The binder covered a mostly helical surface on a chemotaxis phosphatase CheX-like domain-containing protein from Thermodesulfobacteriota. On this face of the target, methionines and a loop phenylalanine offered nonpolar surface, while nearby glutamates and asparagines offered partners for hydrogen bonds.

Target sequence: MRISMEELKSLVHSKVTETLEETLENMAFISIEECSKEEASELEQDFLGVNLLVTEPALFEIHLNISKELLFQLAENMYAMDRDELDEQLIKDLLAEILNTSAGLFMTAILPPEKHFTLGLPELTDGISNNNDDAELKFYYIAEDCPLTVEIMAADTDSLKSLFNN

The binder was a nanobody (VHH) of 118 residues, with this starting sequence: QVQLVESGGGLVQAGGSLRLSCVVSGSTSGNYRMGWYRQAPGKQRELVAAINSGGRTKYVDSVKGRFTISKDNAKKTVYLQMNSLKPEDTADYFCNLFSTSRNYGTVWGQGTQVTVSS

Structure prediction before any mutation:
């Protein structure tokens, strides 16, 4: 059974939200809320980013952009450290870990239990400055009054749709 | 393959104490968070206490000041010290582990029953 782009967006949005919430709540005891692009744009836009390529069973990328302030709060909770004890490399390592964990949970949630998947290494970026705000599979969240976004990018959405066809 | 084994449950009178243990077997590399959840008959499973890799803890309001979660990394064991027990603490208690490494997701133990008589 072939799903529509609208169905794909709904399924991906639901699974991204579920697994991102699971990641942040378990790692750092922080909850997220879905929001609109407009609501997110009203908040501080100082971001760091990380991207990760999924190569099997389908080829696509997961892009996470996160408020630097939120990332510091996550690190404070995750490591039980004061802000002045955190350094930039630790923050970047945490961001990479968040995406790797979220991506693994996402693939596990959409694939049968025995199905293998392959993740590339996370690649850090400078943040949202190059983001396509009109991307079809871009989702906006708020946590602790700070914004974050997840974008799923695939050159061939039919390949991505196949992950959800039974 | 990560497995969790709970112990220390039982029958205790109100005001008493119990210490639950959760032993982790298998590989647990990376950052992890462990927790205790409970489920009373007819209710949903709820978080009781959690401890993350850095040692930061979280408690549900109803147990704050009475329960203490702790871990012993050398023994791969998480403890829940339950003091001043009340009949409403009666439930099945489950250990849970969330790992940021190889085995993505949450692992649950089989549970241990705690019964607090009035």
């Amino acid at each position: 059974m072939r799903i529509s782009m609208e169905e794909l967006k709904s399924l991906v949005h639901s699974k991204v939200t579920e697994t991102l919430e699971e990641t942040l709540e378990n790692m750092a005891f922080i909850s997220i809320e879905e929001c609109s692009k407009e609501e997110a744009s009203e908040l501080e836009q100082d971001f760091l980013g990380v991207n990760l390529l999924v190569t099997e069973p389908a080829l696509f990328e997961i892009h996470l952009n996160i408020s630097k302030e939120l990332l510091f709060q996550l690190a404070e909770n995750m490591y039980a450290m004061d802000r002045d004890e955190l350094d930039e490399q630790l923050i970047k390592d945490l961001l990479a870990e968040i995406l790797n964990t979220s991506a693994g949970l996402f693939m596990t949630a959409i694939l049968p239990p025995e199905k293998h998947f392959t993740l590339g290494l996370p690649e850090l970026t400078d943040g949202i400055s190059n983001n396509n705000d009109d991307a079809e599979l871009k989702f906006y969240y708020i946590a602790e009054d700070c914004p974050l976004t997840v974008e799923i990018m695939a050159a061939d959405t039919d390949s991505l749709k196949s992950l959800f066809n039974n | 393959q990560v497995q969790l084994v709970e112990s220390g449950g039982g029958l205790v009178q109100a005001g008493g104490s119990l210490r639950l243990s959760c032993v982790v077997s298998g590989s647990t590399s990376g950052n992890y968070r462990m927790g205790w959840y409970r489920q009373a008959p007819g209710k949903q499973r709820e978080l009781v206490a959690a401890i993350n890799s850095g040692g930061r803890t979280k408690y549900v309001d109803s147990v704050k000041g009475r329960f203490t979660i702790s871990k012993d990394n050398a023994k791969k064991t998480v403890y829940l010290q339950m003091n001043s027990l009340k009949p409403e603490d009666t439930a099945d208690y489950f250990c849970n582990l969330f790992s940021t490494s190889r085995n993505y997701g949450t692992v649950w133990g089989q549970g241990t029953q705690v019964t607090v008589s009035s």

Every statement about binding here rests on a prediction of interface quality, so structures and outcomes alike were computed, not measured. Residues are numbered sequentially along each chain, without an antibody scheme.

All three binder loops took part in the starting model. In CDR1, Asn31 reached target Met78 and Glu97, and Arg33 reached target Asn26. CDR2 gathered Ala50, Asn52, Arg56 and Lys58 around target Phe29, while CDR3 laid Phe98, Thr100 and Tyr104 across the helices. Each step was made from, and compared with, the best design so far, called the parent sequence.

Step 1 made the change T100N in CDR3, and computed binding went down. Binder Thr100 had rested against target Met27, Glu97 and Thr101, with a hydrogen bond to Glu97 and a backbone hydrogen bond to Thr101. The variant could not be placed reliably, so its contacts were unknown. Asparagine can also form hydrogen bonds, but it lacks the branched shape and methyl group that may have suited the neighbouring methionine.

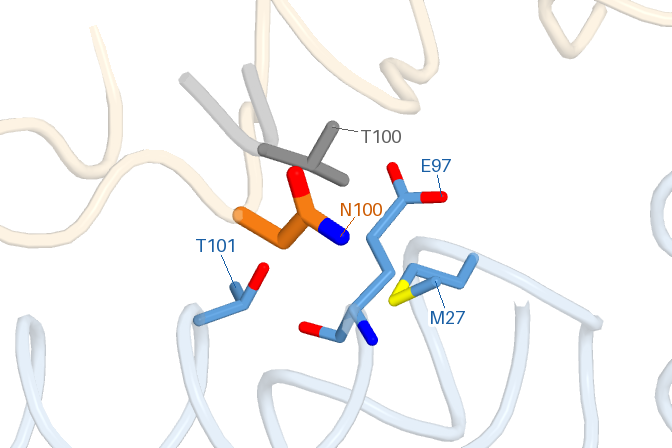
T100N is laid onto the parent pose near target Met27, Glu97 and Thr101, with the old side chain gray, the new one orange and target residues blue. Each close-up shows one of several predicted models, with close polar atoms joined by dashes; a bond that most other predictions lack is treated as absent in the text.

Step 2 combined T100A and Y104F, and the pair underperformed in silico. Binder Tyr104 had hydrogen-bonded to target Asn100 and leaned on target Thr101, Gly104 and Phe117. Each change removed a hydroxyl from CDR3, so lost hydrogen bonds were a plausible cause, but no dependable structure emerged and neither change could be singled out.

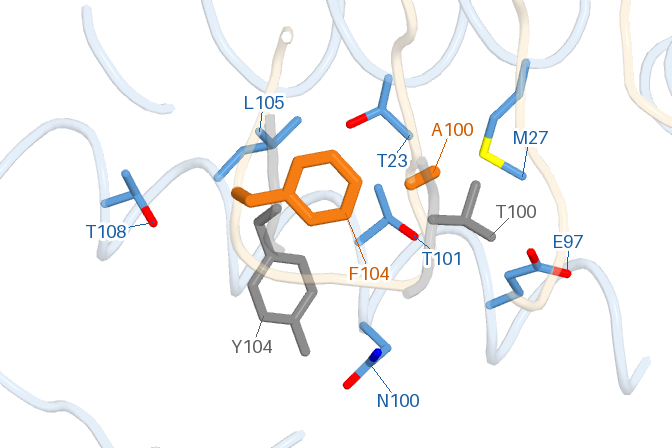
T100A and Y104F are overlaid on the parent pose, with target residues including Met27, Glu97, Asn100 and Thr101.

In step 3, F98Q with Y104W was predicted to be deleterious. The ring of binder Phe98 had spanned target Glu22, Asn26, Thr101 and Leu105. Glutamine replaced that flat surface with a flexible polar chain, while tryptophan added bulk at binder position 104 and gave up the hydroxyl. Either could have disturbed CDR3, and the model was too uncertain to say which.

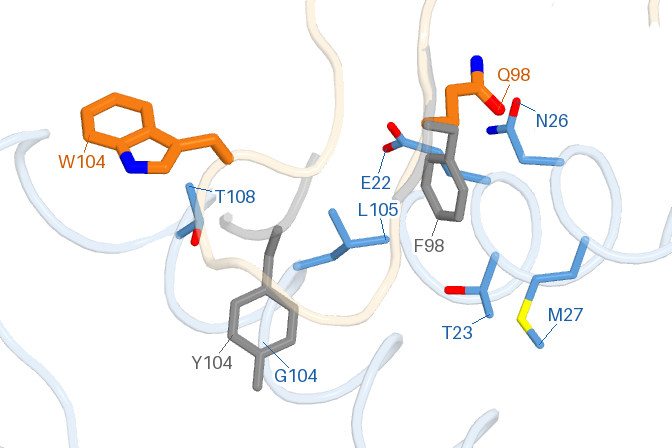
F98Q and Y104W are superimposed on the parent pose, near target residues including Glu22, Asn26, Gly104 and Leu105.

Step 4 tested R56A in CDR2, and computed binding fell. Binder Arg56 had lain against target Phe29 and Asn77 and hydrogen-bonded to the latter. Although the variant's placement was unresolved, a lone methyl group was probably too short to replace those interactions.

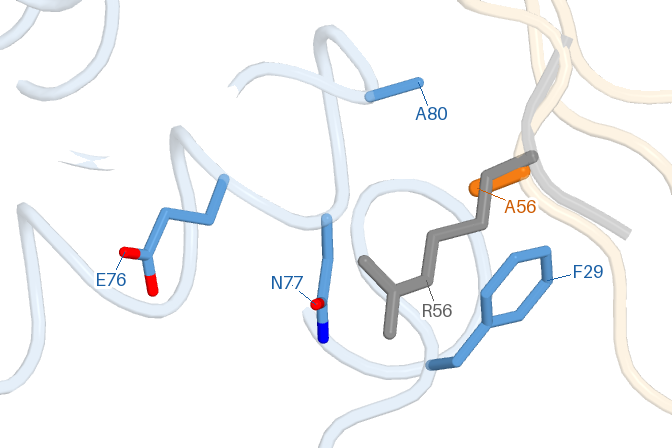
R56A is shown with target Phe29, Glu76, Asn77 and Ala80.

N52K and R56P came together in step 5 and underperformed the parent sequence in silico. Binder Asn52 had touched target Phe29 and hydrogen-bonded to the backbone of target Asn77. Lysine might have overshot that partner, and proline would have both removed the arginine contacts and constrained the loop. Without a trustworthy model, both explanations stayed open.

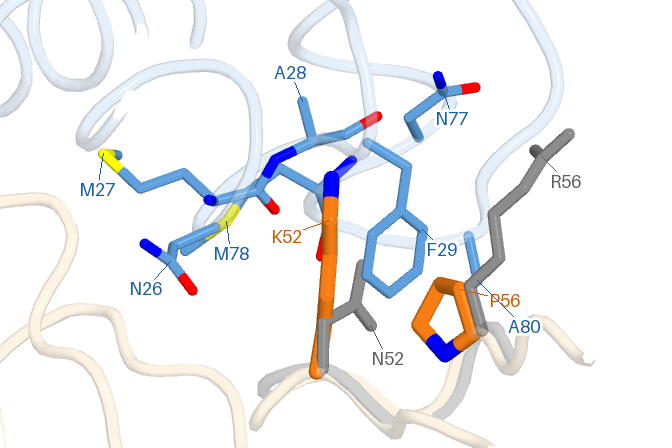
N52K and R56P are laid onto the parent pose, with target residues including Phe29, Asn77 and Met78.

Step 6 paired G54W with F98D, and computed binding dropped. Binder Gly54 had brought CDR2 close enough to target Met78 for a hydrogen bond between their backbones, an approach that a large side chain could obstruct. Aspartate at binder position 98 removed the ring and would have put a negative charge near target Glu22. These remained inferences, since the prediction settled on no clear complex.

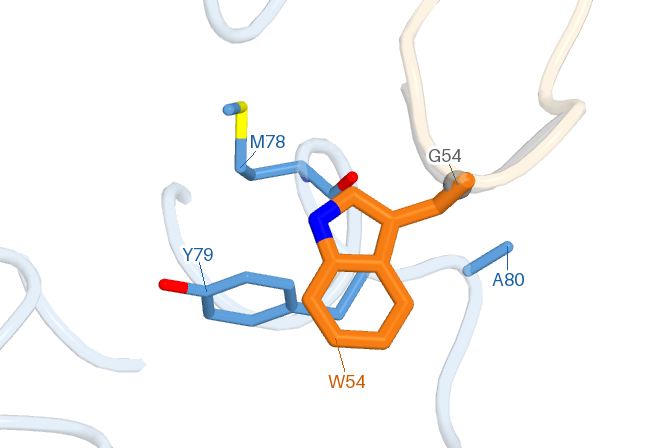
G54W is overlaid on the parent pose beside target Met78, Tyr79 and Ala80.

The change in step 7, I51W, was predicted to be deleterious. Binder Ile51 in CDR2 had only grazed target Phe29, and the variant had no reliable placement, so contacts did not explain the result. This position commonly faces into the nanobody fold, where extra bulk might distort the loop.

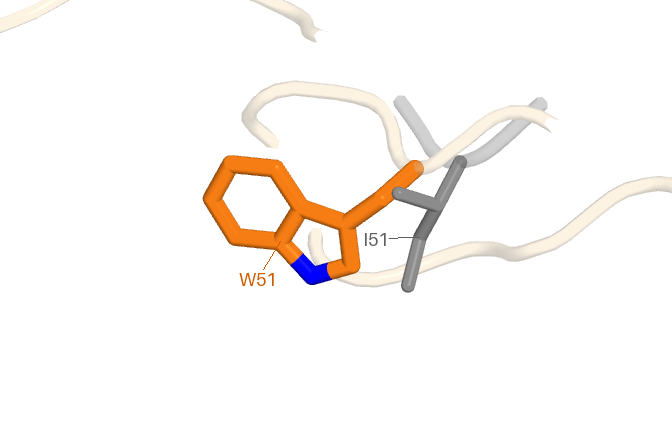
I51W is shown in close-up, with no target residue near enough to be drawn.

Step 8 introduced Y104H, which was predicted to be neutral. The histidine still lay against target Thr101 and Gly104 and gained Leu105, but it lost the contact with target Phe117 and the hydrogen bond to target Asn100. That bond therefore seemed dispensable, at least when another ring supplied alternative packing. The parent sequence kept its tyrosine.

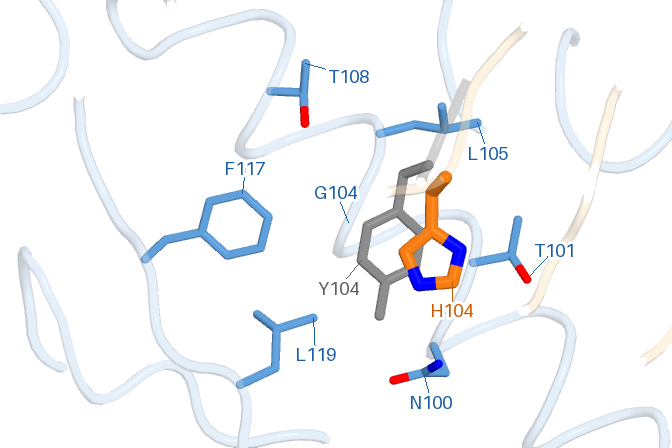
Y104H appears among target residues including Asn100, Thr101, Gly104, Leu105 and Phe117.

With F98M in step 9, computed binding went down. Methionine preserved the nonpolar character of the binder residue between target Asn26 and Thr101, yet the complex could no longer be modelled with confidence. Hydrophobicity alone was apparently insufficient, and the breadth and rigidity of a ring may have mattered.

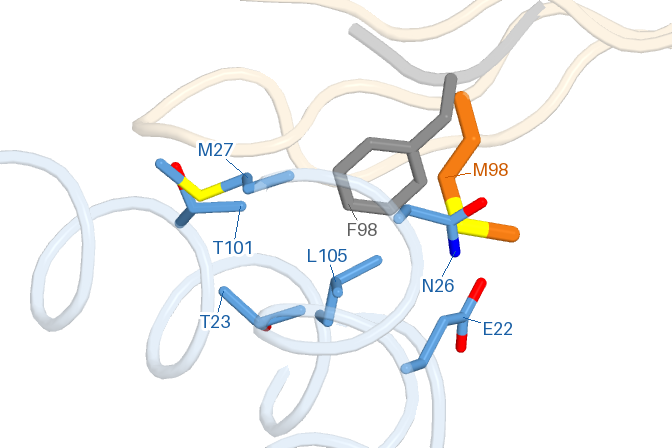
F98M is superimposed on the parent pose with target Glu22, Thr23, Asn26, Met27, Thr101 and Leu105.

Step 10, I51P, underperformed in silico. There was little direct contact to lose beyond a brush with target Phe29, and no firm new structure to inspect. Since both tryptophan and proline fared poorly, binder Ile51 may have served to support the shape of CDR2.

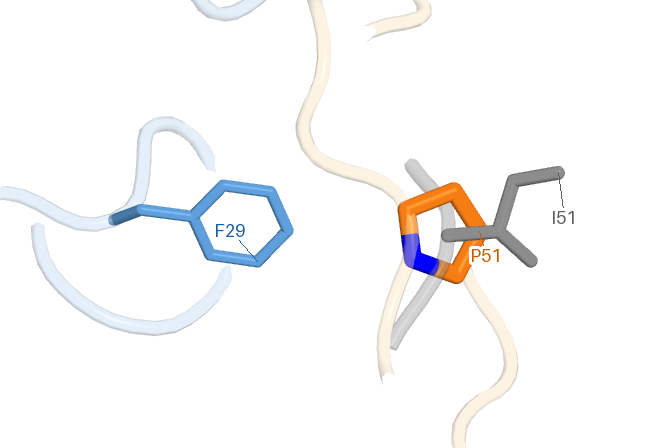
I51P is laid onto the parent pose near target Phe29.

In step 11 the change was K58W, and computed binding declined. Binder Lys58 in CDR2 had formed a salt bridge with target Glu25 while lying against target Phe29. Lysine suits such a site because it carries a charge at the end of a hydrocarbon chain. Where the tryptophan would sit was uncertain, but it could not have supplied that charge.

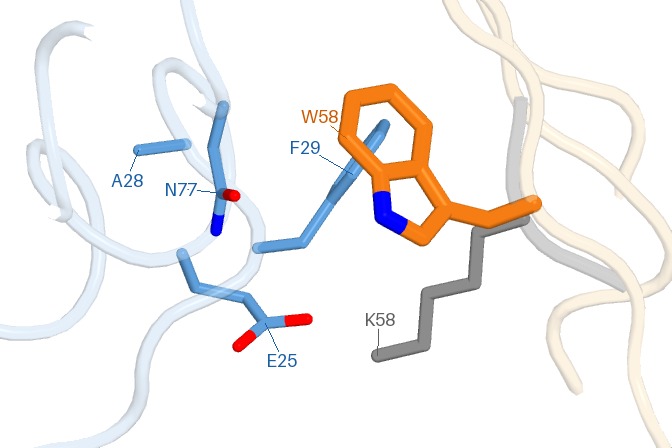
K58W is overlaid on the parent pose with target Glu25, Ala28, Phe29 and Asn77.

Step 12 tested F98W, which outperformed the parent sequence in silico. Binder Trp98 retained the packing against target Glu22, Asn26 and Thr101, gave up Leu105, and reached Thr23 and Met27. It also hydrogen-bonded to target Glu22. The indole offers a broader ring and an NH donor that phenylalanine lacks, which probably suited this partly polar patch. F98W was carried forward.

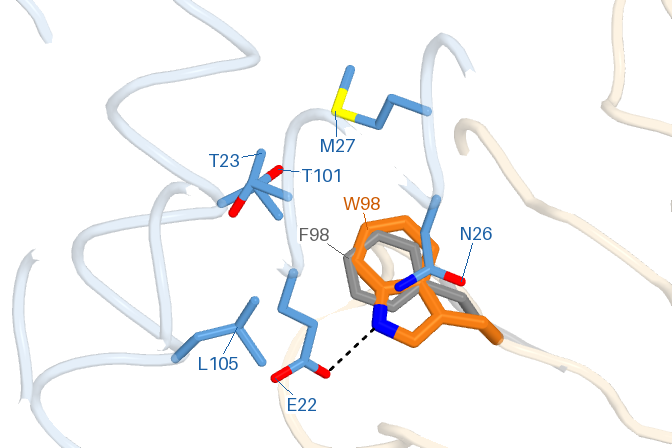
F98W is shown with target Glu22, Thr23, Asn26, Met27, Thr101 and Leu105.

Step 13 added R56V and T106Y, and computed binding stayed about level. In the new parent sequence, binder Arg56 hydrogen-bonded to target Asn77 and the backbone of target Glu76. Valine lost those bonds but maintained packing with target Phe29 and Asn77 and added Ala80. In CDR3, Thr106 had made no lasting contact, whereas Tyr106 lay against target Asn26 and hydrogen-bonded to it. The changes may each have been neutral or may have cancelled, and neither was kept.

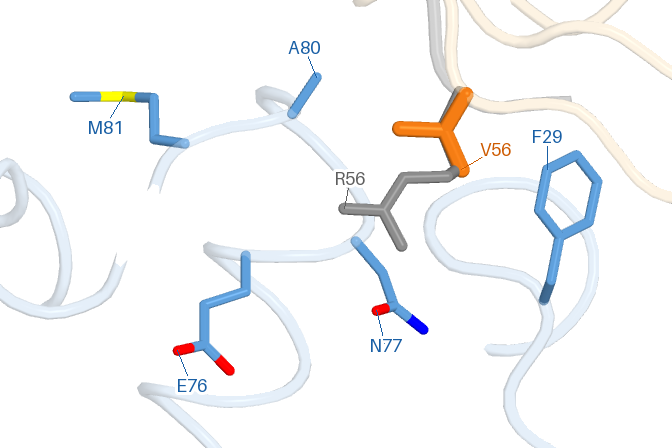
R56V is shown beside target Phe29, Glu76, Asn77, Ala80 and Met81.

S53V and G54V, in step 14, were predicted to be strongly deleterious. In this parent sequence, binder Ser53 only skimmed target Met78, and binder Gly54 lightly touched target Met78, Tyr79 and Ala80. Losing such slight contacts hardly explained so large a drop. Adjacent branched side chains may have strained the CDR2 turn or crowded the target, though no credible bound structure was available to check.

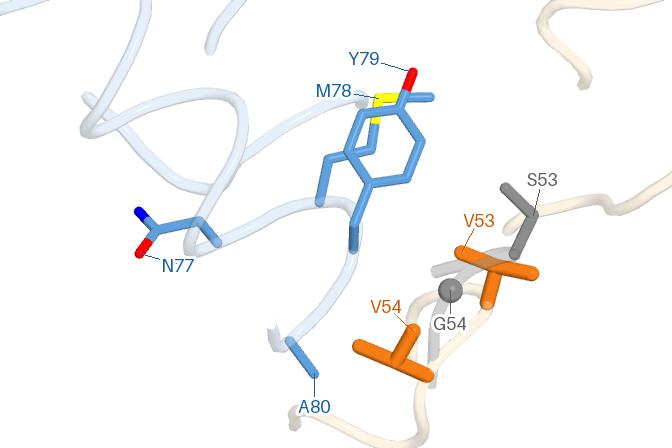
S53V and G54V appear with target Asn77, Met78, Tyr79 and Ala80.

Step 15 made the change R56S, and computed binding went down. The serine hydrogen-bonded to the backbone of target Asn77, but arginine's packing against target Phe29 and Asn77 was gone, as was its bond to target Glu76. Together with the alanine and valine variants, this suggested that binder position 56 needed enough hydrocarbon to reach the target phenylalanine.

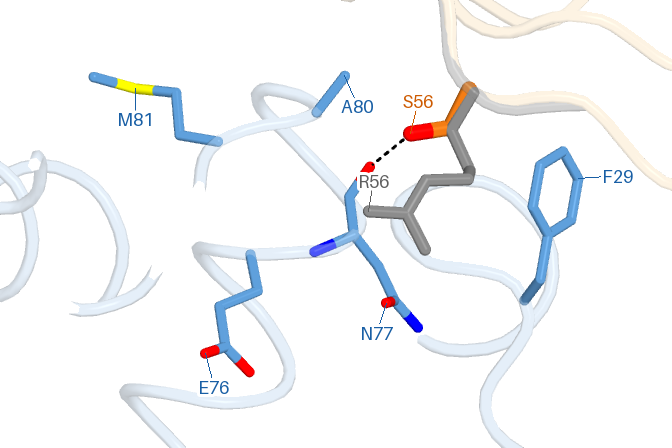
R56S is drawn with target Phe29, Glu76, Asn77, Ala80 and Met81.

In step 16, W98N underperformed in silico by a wide margin. Asparagine can donate a hydrogen bond, as binder Trp98 had to target Glu22, but it is probably too small to cover target Thr23, Asn26, Met27 and Thr101 as well. Like every other variant without an aromatic ring here, this one yielded no convincing complex.

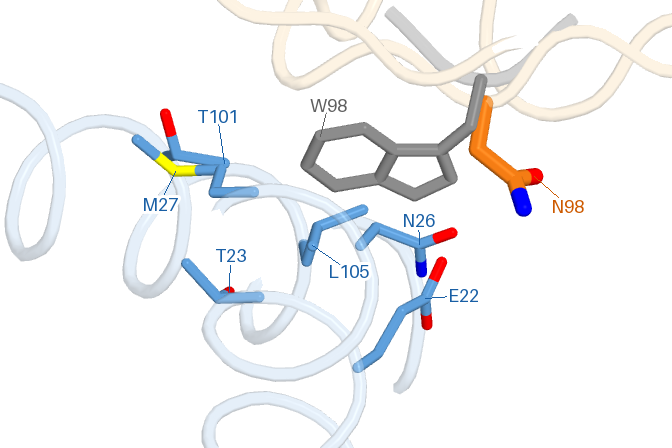
W98N is laid onto the parent pose with target Glu22, Thr23, Asn26, Met27, Thr101 and Leu105.

Step 17 combined N31Y and R56K, and computed binding went up. Binder Asn31 in CDR1 had touched target Met78 and hydrogen-bonded to target Glu97, whereas Tyr31 found no consistent partner. Binder Lys56 preserved the packing against target Phe29 and Asn77 without arginine's hydrogen bonds. The contacts thus did not explain the gain, and neither change could be credited alone. Both entered the parent sequence.

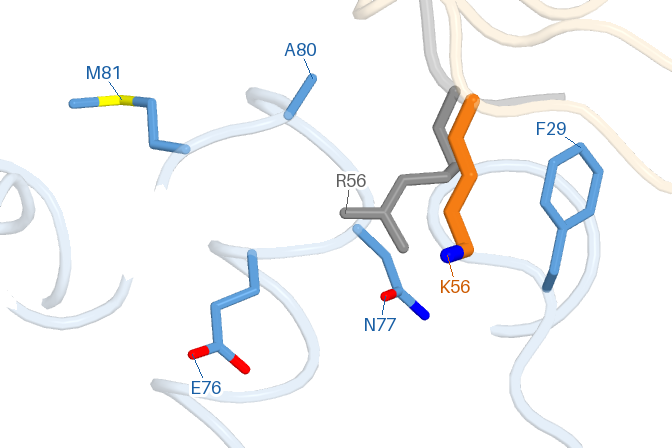
R56K is shown near target Phe29, Glu76, Asn77, Ala80 and Met81.

Step 18 introduced R33T in CDR1, which was predicted to be strongly beneficial. Binder Arg33 had hydrogen-bonded to target Asn26 and rested on both Asn26 and Phe29. Threonine stayed against target Phe29 and bonded to the backbone of Asn26. Meanwhile, binder Tyr31 gained packing against target Met27 and a hydrogen bond to the backbone of target Met78. The shorter side chain may have let CDR1 settle closer, bringing the tyrosine into play. R33T was kept.

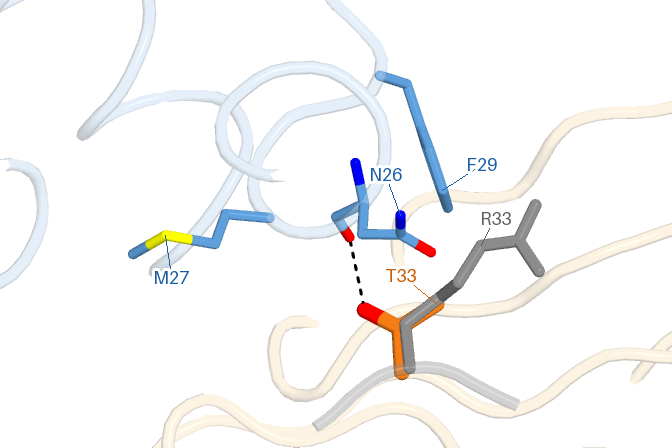
R33T is shown with target Asn26, Met27 and Phe29.

The best design overall carried N31Y, R33T, R56K and F98W. It far outperformed the starting design in silico, and its interface was predicted with confidence.

Final sequence: QVQLVESGGGLVQAGGSLRLSCVVSGSTSGYYTMGWYRQAPGKQRELVAAINSGGKTKYVDSVKGRFTISKDNAKKTVYLQMNSLKPEDTADYFCNLWSTSRNYGTVWGQGTQVTVSS

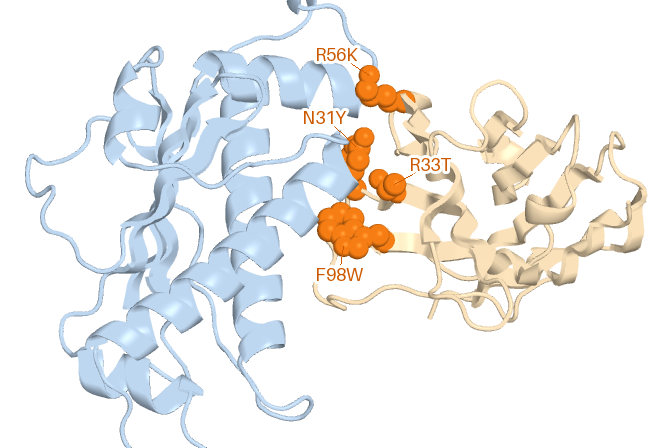
The whole final complex is shown with the target pale blue, the binder pale orange and the side chains that differ from the start as orange spheres.

For this target, the predictions favored a large aromatic residue at binder position 98, best of all tryptophan, which covered the helical patch around target Asn26 and Met27 and hydrogen-bonded to target Glu22. Elsewhere in CDR3 they favored keeping Thr100 against target Met27, Glu97 and Thr101, while binder position 104 accepted either tyrosine or histidine. In CDR1 they favored a compact threonine at position 33, tested only alongside Tyr31, with both residues bonding to the target backbone.

Around target Phe29, the favored CDR2 retained Ala50 and Asn52, had a side chain able to pack at position 56, such as lysine, and kept Lys58 opposite target Glu25. The predictions argued against nonaromatic residues at binder position 98, asparagine at 100, alanine or serine at 56, tryptophan at 58, and tryptophan or proline at 51. They also disfavored variants with added bulk at binder Ser53 and Gly54, where the loop ran close to target Met78, although those changes were tested only in pairs.